# Minibinder substitutions against a winged helix-turn-helix regulator

The target was a winged helix-turn-helix transcriptional regulator from Hyphomicrobiales.

Target sequence: MDAKATPGQPEFDAAELDEMSKNARQASDFLKAMSHEHRLMILCLLMQQERTVSELESMLGIRQSNVSQQLQRLRGERLVATRRDGKQVYYILASEEARAVIGVLYDLFCSKLIESCKPASH

Starting binder sequence: SESPEEKALKGIKKMIEEAAKAGDAKKILALLVLLYTVYNFVKENSKDKDLIRKAAKIVDEALTGLEKSKNGGVRNLGIAAREAVNSQ

A model of the two together, with the target as the first chain:
Amino acid sequence: MDAKATPGQPEFDAAELDEMSKNARQASDFLKAMSHEHRLMILCLLMQQERTVSELESMLGIRQSNVSQQLQRLRGERLVATRRDGKQVYYILASEEARAVIGVLYDLFCSKLIESCKPASH
Amino acid sequence: SESPEEKALKGIKKMIEEAAKAGDAKKILALLVLLYTVYNFVKENSKDKDLIRKAAKIVDEALTGLEKSKNGGVRNLGIAAREAVNSQ
């Protein structure tokens, strides 16, 4: 049991603590979902445009089952979403927070990340 | 001489400290993602226990700095980051 401050004050220590706890958990979950090499590379590619699993597999050089596993994790954390176009399922970046993080990382280290995701130069 | 992983973690920690002074929560969050990616890589792939211990110390120092911030947003990010590390 938390030792609560004496109640009756208009300050909302209990409500403020509850909100801070929710925000901390959401941020913690976000950090854990983002902090993996392959997931970061997937998010980087989706920042550029929506893509199918097959496209991601081809661009990353990892097996489709691995890409699908990472996408499932990202979708479960609401960082990506899907849309269907006929037989194709496209993944799209669905989190403004993820977009902001990837944008900052691009600004700091962008040539290495972008070049590793691009085909031969043109 | 320092390993590349140790050097990277120290550099990221310094960038986090600078972003914390500016109160730039989005930049701190991005740098925490990078810090943890390198740290998790070290934990999963290194057989050098000394490197793992040094890496953990650098992460701890970065988080402690955030948790002691007078800026509530920065402090909340530090708390969230600590929870993420502790759940690993």

All structures and binding effects described here were predicted by computation, and none is an experimental result.

## Trial 1: K26R, L29N, L31I and L32R

With K26R, L29N, L31I and L32R, predicted binding weakened sharply, and the variant could not be placed reliably on the target. All four positions lay in binder helix 2. L29 had nestled against target F30, L31 and V101, and the binder's L31 against target L108, while K26 and L32 only grazed target A100 and L31, respectively. Polar asparagine seemed a poor match for the greasy surroundings of L29, although no substitution was tested alone.

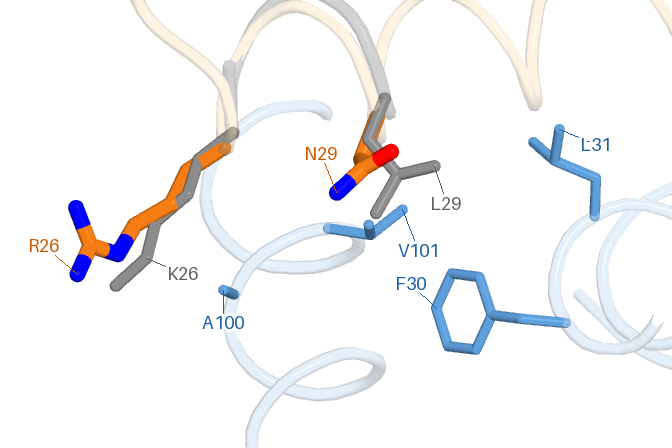
L29N and K26R overlaid on the earlier pose near target F30, L31, A100 and V101, with old side chains gray, new ones orange and target residues blue. These views use one predicted model apiece and draw its polar contacts as dashes; some don't hold up in repeat predictions, and the text doesn't count them.

## Trial 2: N76D

I'd call N76D a loser for predicted binding. N76, in binder helix 4, had only brushed target M20, and the aspartate variant had no dependable pose. A negative charge beside methionine may have been unwelcome, but so light a contact explained little.

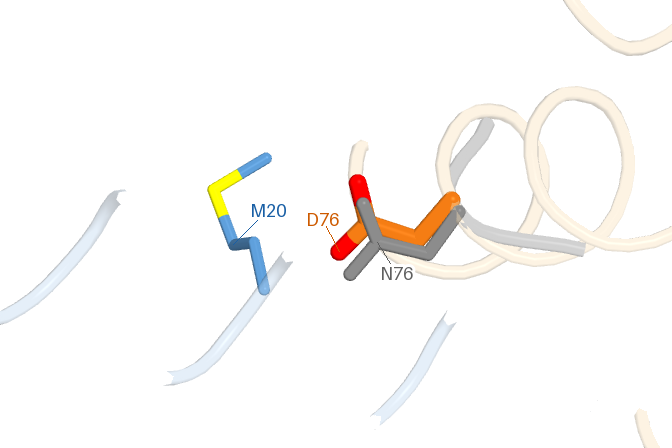
N76D overlaid on the earlier pose beside target M20.

## Trial 3: Y36L

The modelled outcome of Y36L was a much more stable complex. Both tyrosine and leucine at this helix 2 position made only glancing contact with target L31 and S35, so the contacts did not account for the gain. Leucine is smaller and favors helices, and it may have helped helix 2 settle into its binding shape. This variant became the parent sequence, the baseline for further substitutions.

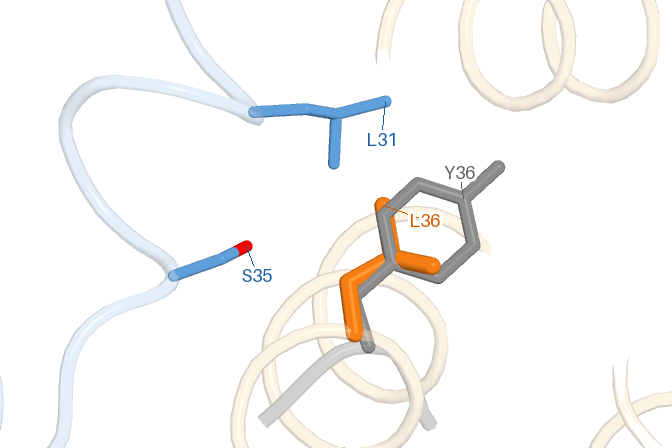
Y36L beside target L31 and S35.

## Trial 4: A25V and R53E

Once the binder carried A25V and R53E, its complex was predicted to form more readily. In helix 2, A25 had made no lasting contact, whereas the larger valine reached target D18 and S21. Binder K26 traded target V104 for A14 and L17, and binder L29 picked up target M20. Position 53, in helix 3, stayed off the interface. Extra packing near the target's N-terminal end was a plausible cause, though the charge reversal could also have contributed. Both substitutions entered the parent sequence.

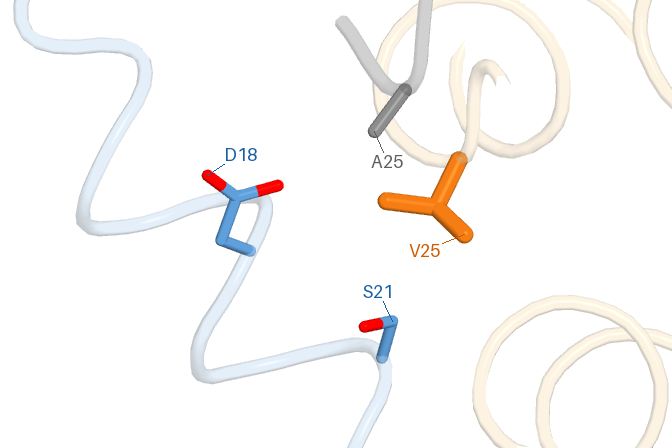
A25V beside target D18 and S21.

## Trial 5: V33Y and L77Q

With V33Y and L77Q, computed binding fell steeply and no trustworthy pose emerged. Binder V33 had sat among target M34, L40 and V101, with a backbone hydrogen bond to target S35. That hydrophobic site may have been too tight for tyrosine. L77, in helix 4, had rested on target S21, and making it polar could have added to the loss.

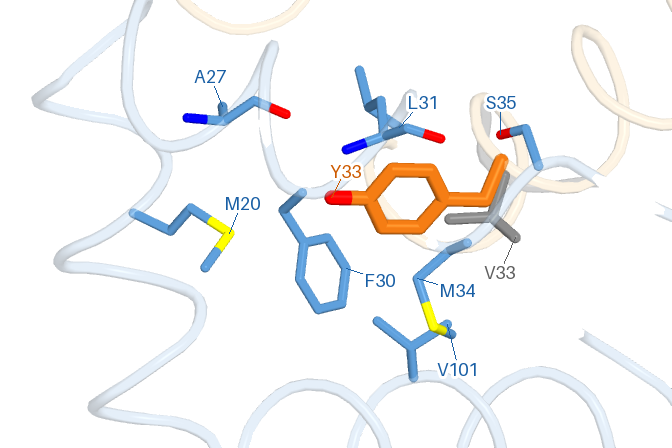
V33Y overlaid on the earlier pose among target residues including F30, L31, M34, S35 and V101.

## Trial 6: F41W and Q88R

I'd rate F41W with Q88R a heavy loser for predicted binding. F41, in binder helix 2, had leaned on target E37, which tryptophan scarcely reached. At the binder's C-terminus, Q88 had skimmed target K32, but arginine kept no stable contact. Repulsion between arginine and lysine was one possible cause, though this trial could not separate the two substitutions.

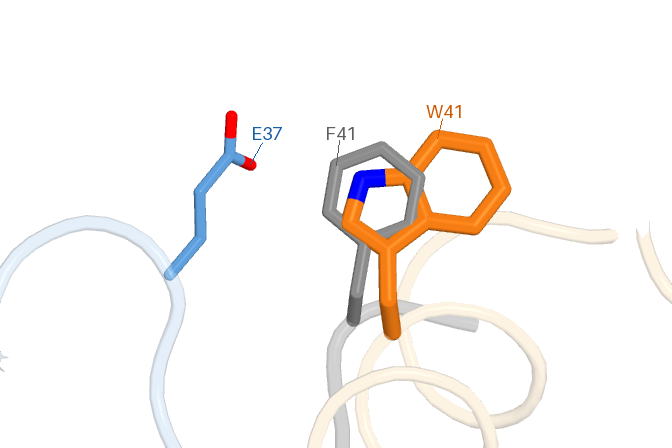
F41W beside target E37.

## Trial 7: K27L, L31A, F41L and E44S

The predicted outcome of K27L, L31A, F41L and E44S was a severely destabilized complex, with no reliable pose. Along binder helix 2, K27 and L31 had both pressed on target L108, F41 had covered target E37, and E44 had just reached target H36. Three of the new side chains were smaller, so lost packing at both ends of the helix was a reasonable, unproven explanation.

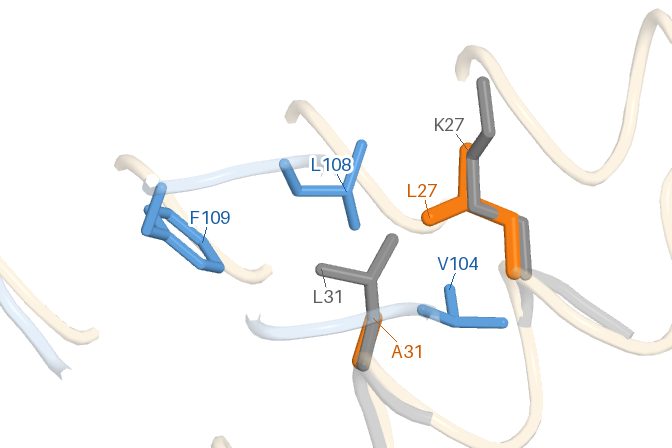
K27L and L31A overlaid on the earlier pose near target V104, L108 and F109.

## Trial 8: L77F and E83P

When the binder took on L77F and E83P, the complex was expected to form far less readily, and its arrangement was uncertain. In helix 4, L77 had lain against target S21 and E83 against target S28. Proline lacks the backbone NH that a helix needs and may have distorted this one, while the bulkier phenylalanine could have crowded its neighbors.

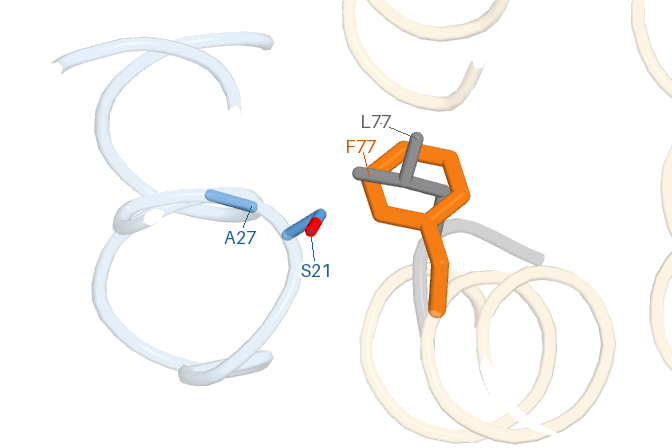
L77F overlaid on the earlier pose near target S21 and A27.

## Trial 9: E5P, V38H, K47D and K49P

With E5P, V38H, K47D and K49P, predicted binding improved. These positions lay in binder helix 1, helix 2, a loop and helix 3, respectively, and none held a contact with the target before or after. Binder V33 even lost its backbone hydrogen bond to target S35, so the contacts did not explain the gain. Proline often suits the start of a helix, and aspartate just before one can cap it, so the fold may have been steadied. All four joined the parent sequence.

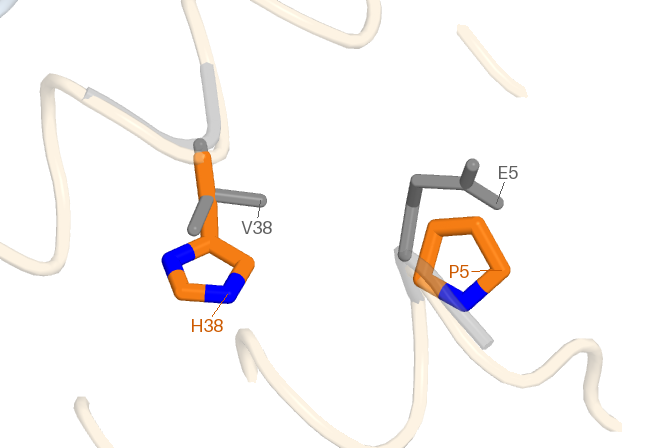
E5P and V38H, with no target residue close enough to be drawn.

## Trial 10: V33Q and T37V

I'd call V33Q with T37V a major loser in the predictions, which gave no credible pose. Both positions lay in binder helix 2, where V33 had filled the site formed by target M34, L40 and V101, and T37 had lain along target S35, H36 and E37. Valine kept roughly the shape of threonine, so the longer, polar glutamine in a hydrophobic site was the likelier problem.

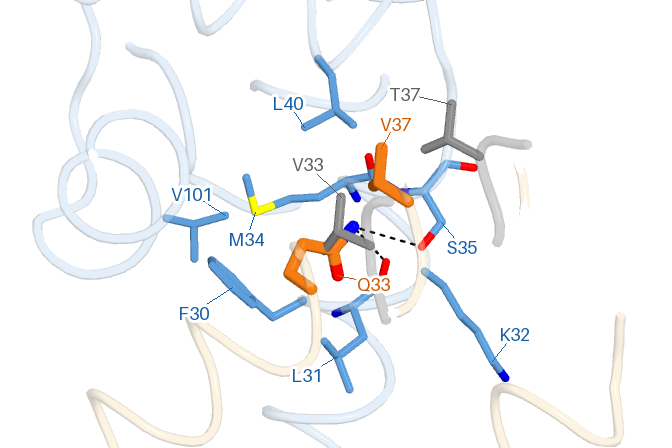
V33Q and T37V near target residues including M34, S35, L40 and V101.

## Trial 11: A81P

The computed outcome of A81P was a far less stable complex. Proline sat more closely against target L31 than alanine had, but farther along binder helix 4, E83 lost its salt bridge to target K32 and S87 lost its hydrogen bond to the same lysine. A mid-helix proline probably bent these polar partners out of position, which a closer nonpolar contact did not offset.

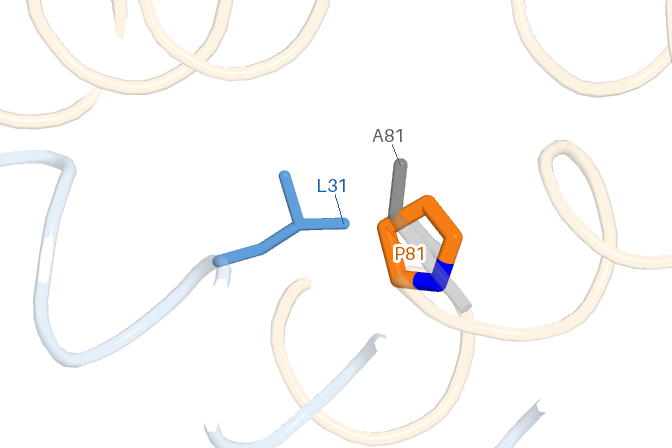
A81P beside target L31.

## Trial 12: L32F

After L32F, the complex was predicted to form less readily. In binder helix 2, leucine had lightly touched target L31 and S35, and phenylalanine grazed only L31. Binder L36 gained packing on target S35, and A84 gained packing and a backbone hydrogen bond with target S28. However, binder A80 left S28, and E83 lost both its hydrogen bond to S28 and its salt bridge to target K32. The ring apparently shifted helix 4 into a less favorable position.

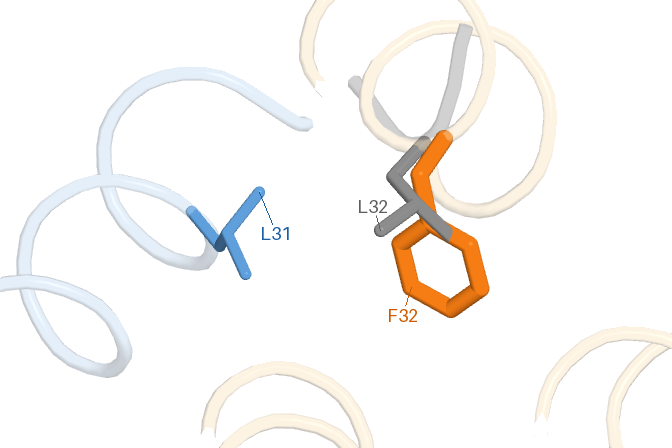
L32F beside target L31.

## Trial 13: K27Q, L34K, L36F and S87R

With K27Q, L34K, L36F and S87R, modelled binding weakened greatly and no convincing pose remained. In binder helix 2, K27 had contacted target L108, L34 had rested on target L105 and F109, and L36 had skimmed target L31 and S35. In helix 4, S87 had hydrogen-bonded to target K32. The variant put a charge on a hydrophobic patch, an arginine beside a lysine and an aromatic ring back at position 36, any of which could have hurt.

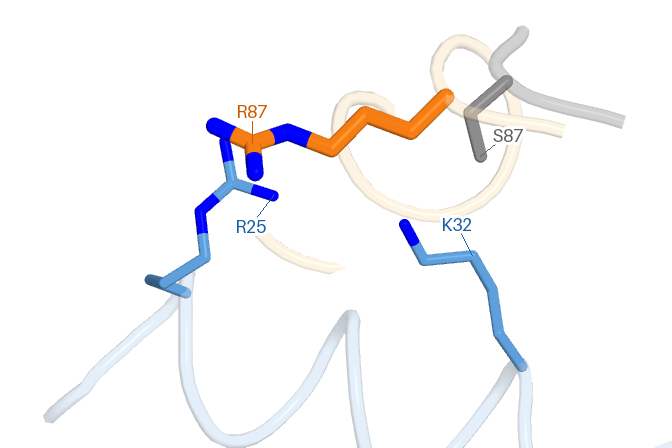
S87R overlaid on the earlier pose near target R25 and K32.

## Trial 14: F41W

I'd call F41W alone about neutral for predicted binding. The ring moved from target E37 to P119 and A120, near the target's C-terminus. Binder H38 also reached P119, and V33 regained its backbone hydrogen bond to target S35, but L34 lost target L105. These changes may have cancelled out, and the substitution was not kept. The result cast suspicion on Q88R in trial 6, although the parent sequence had since changed.

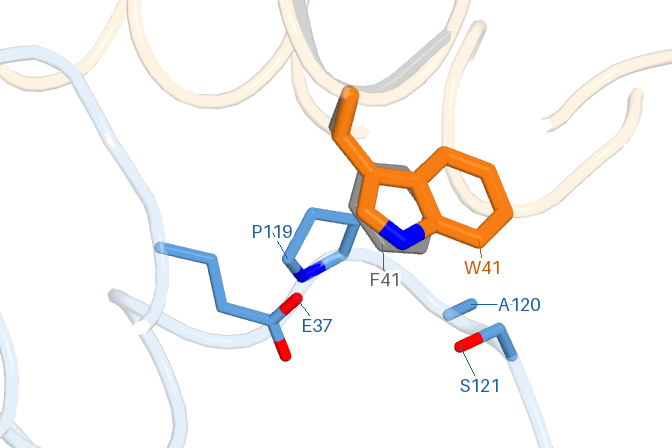
F41W near target E37, P119, A120 and S121.

## Trial 15: L32P and A84L

The expected outcome of L32P and A84L was strong destabilization, and the variant had no well-defined pose. Binder L32 had only brushed target L31 and S35, but proline there risked kinking helix 2, the main binding helix. In helix 4, A84 had sat close against target K32, where leucine may not have fitted.

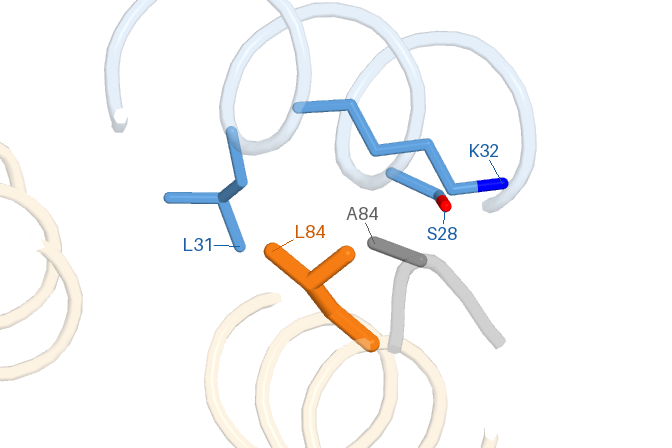
A84L overlaid on the earlier pose near target S28, L31 and K32.

## Trial 16: A30M

Given A30M, the binder was predicted to form its complex much less readily. Alanine in helix 2 had tucked against target V101, V104 and L105. Methionine kept the two valines but lost L105, and M15 in binder helix 1 lost target L108. The longer side chain probably held the binder away from this surface, despite being hydrophobic.

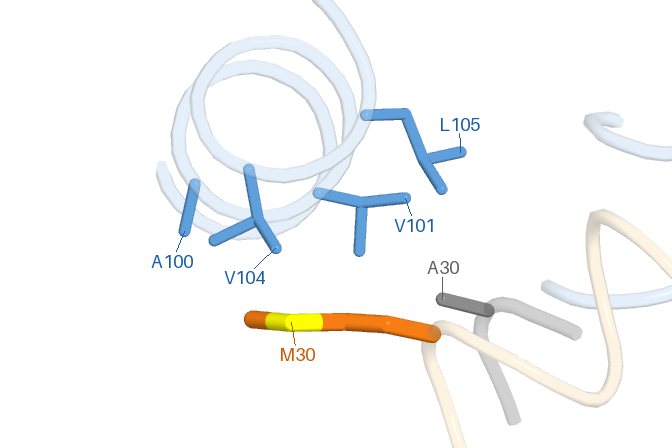
A30M near target A100, V101, V104 and L105.

## Trial 17: T37V

With T37V alone, predicted binding held roughly steady. Valine kept threonine's contacts with target S35, H36 and E37, suggesting that the hydroxyl was dispensable. Binder V37 and F41 also reached target P119, P5 met target A120, and H38 hydrogen-bonded to the backbone of target S116, all without evident benefit. T37V was not kept, but its tolerance in the same parent sequence pointed to V33Q as the source of the loss in trial 10.

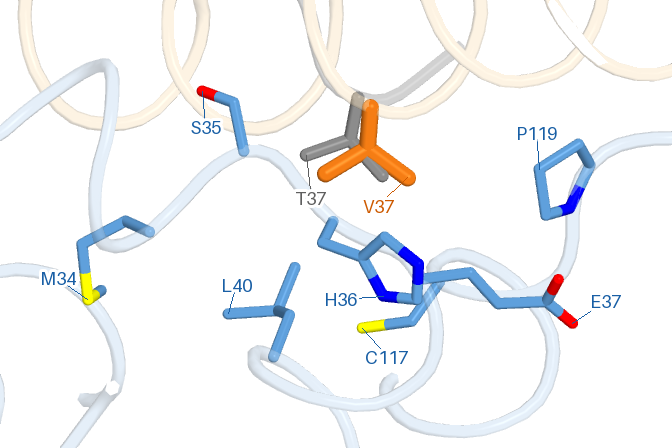
T37V near target residues including S35, H36, E37 and P119.

## Final design

The best design came from trial 9 and carried E5P, A25V, Y36L, V38H, K47D, K49P and R53E. It was predicted to bind far better than the starting binder, with a confidently modelled interface.

Final binder sequence: SESPPEKALKGIKKMIEEAAKAGDVKKILALLVLLLTHYNFVKENSDDPDLIEKAAKIVDEALTGLEKSKNGGVRNLGIAAREAVNSQ

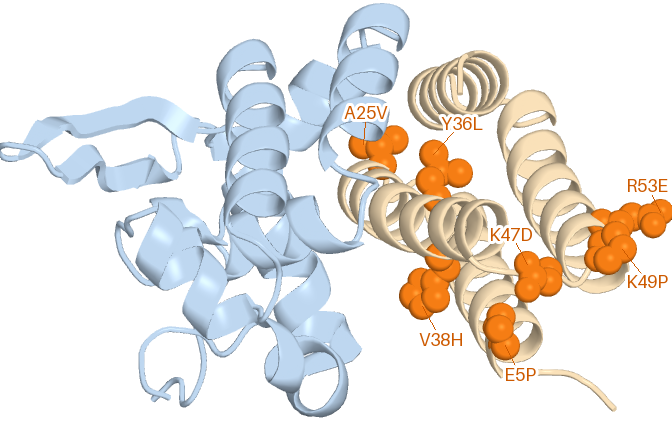
The whole final complex, with the target pale blue, the binder pale orange and side chains that differ from the start as orange spheres.

## What the predictions favored

The predictions favored a closely fitted, largely hydrophobic helix 2. Binder L29 met target F30, L31 and V101, and V33 met target M34, L40 and V101. Binder A30, L31 and L34, helped by M15 and K27, covered the target stretch from V101 to F109. Size mattered, with alanine preferred over methionine at binder position 30, valine over glutamine or apparently tyrosine at 33, leucine over phenylalanine at 32, and leucine over tyrosine at 36. Near target S35 to E37, binder position 37 accepted threonine or valine and 41 accepted phenylalanine or tryptophan, while N40 hydrogen-bonded to the backbone of S35.

Helix 4 supplied a more polar edge. Small binder residues A80 and A84 lay close to the target, E83 bonded to target S28 and K32, and S87 also bonded to K32. The predictions argued against mid-helix prolines and extra bulk at tight sites. They also disfavored polar residues on the hydrophobic face and positive charge near target K32, though that evidence came from combined substitutions. Added contacts with the target's C-terminal end brought no clear gain, whereas the retained substitutions all lay at the margins of the interface or away from it.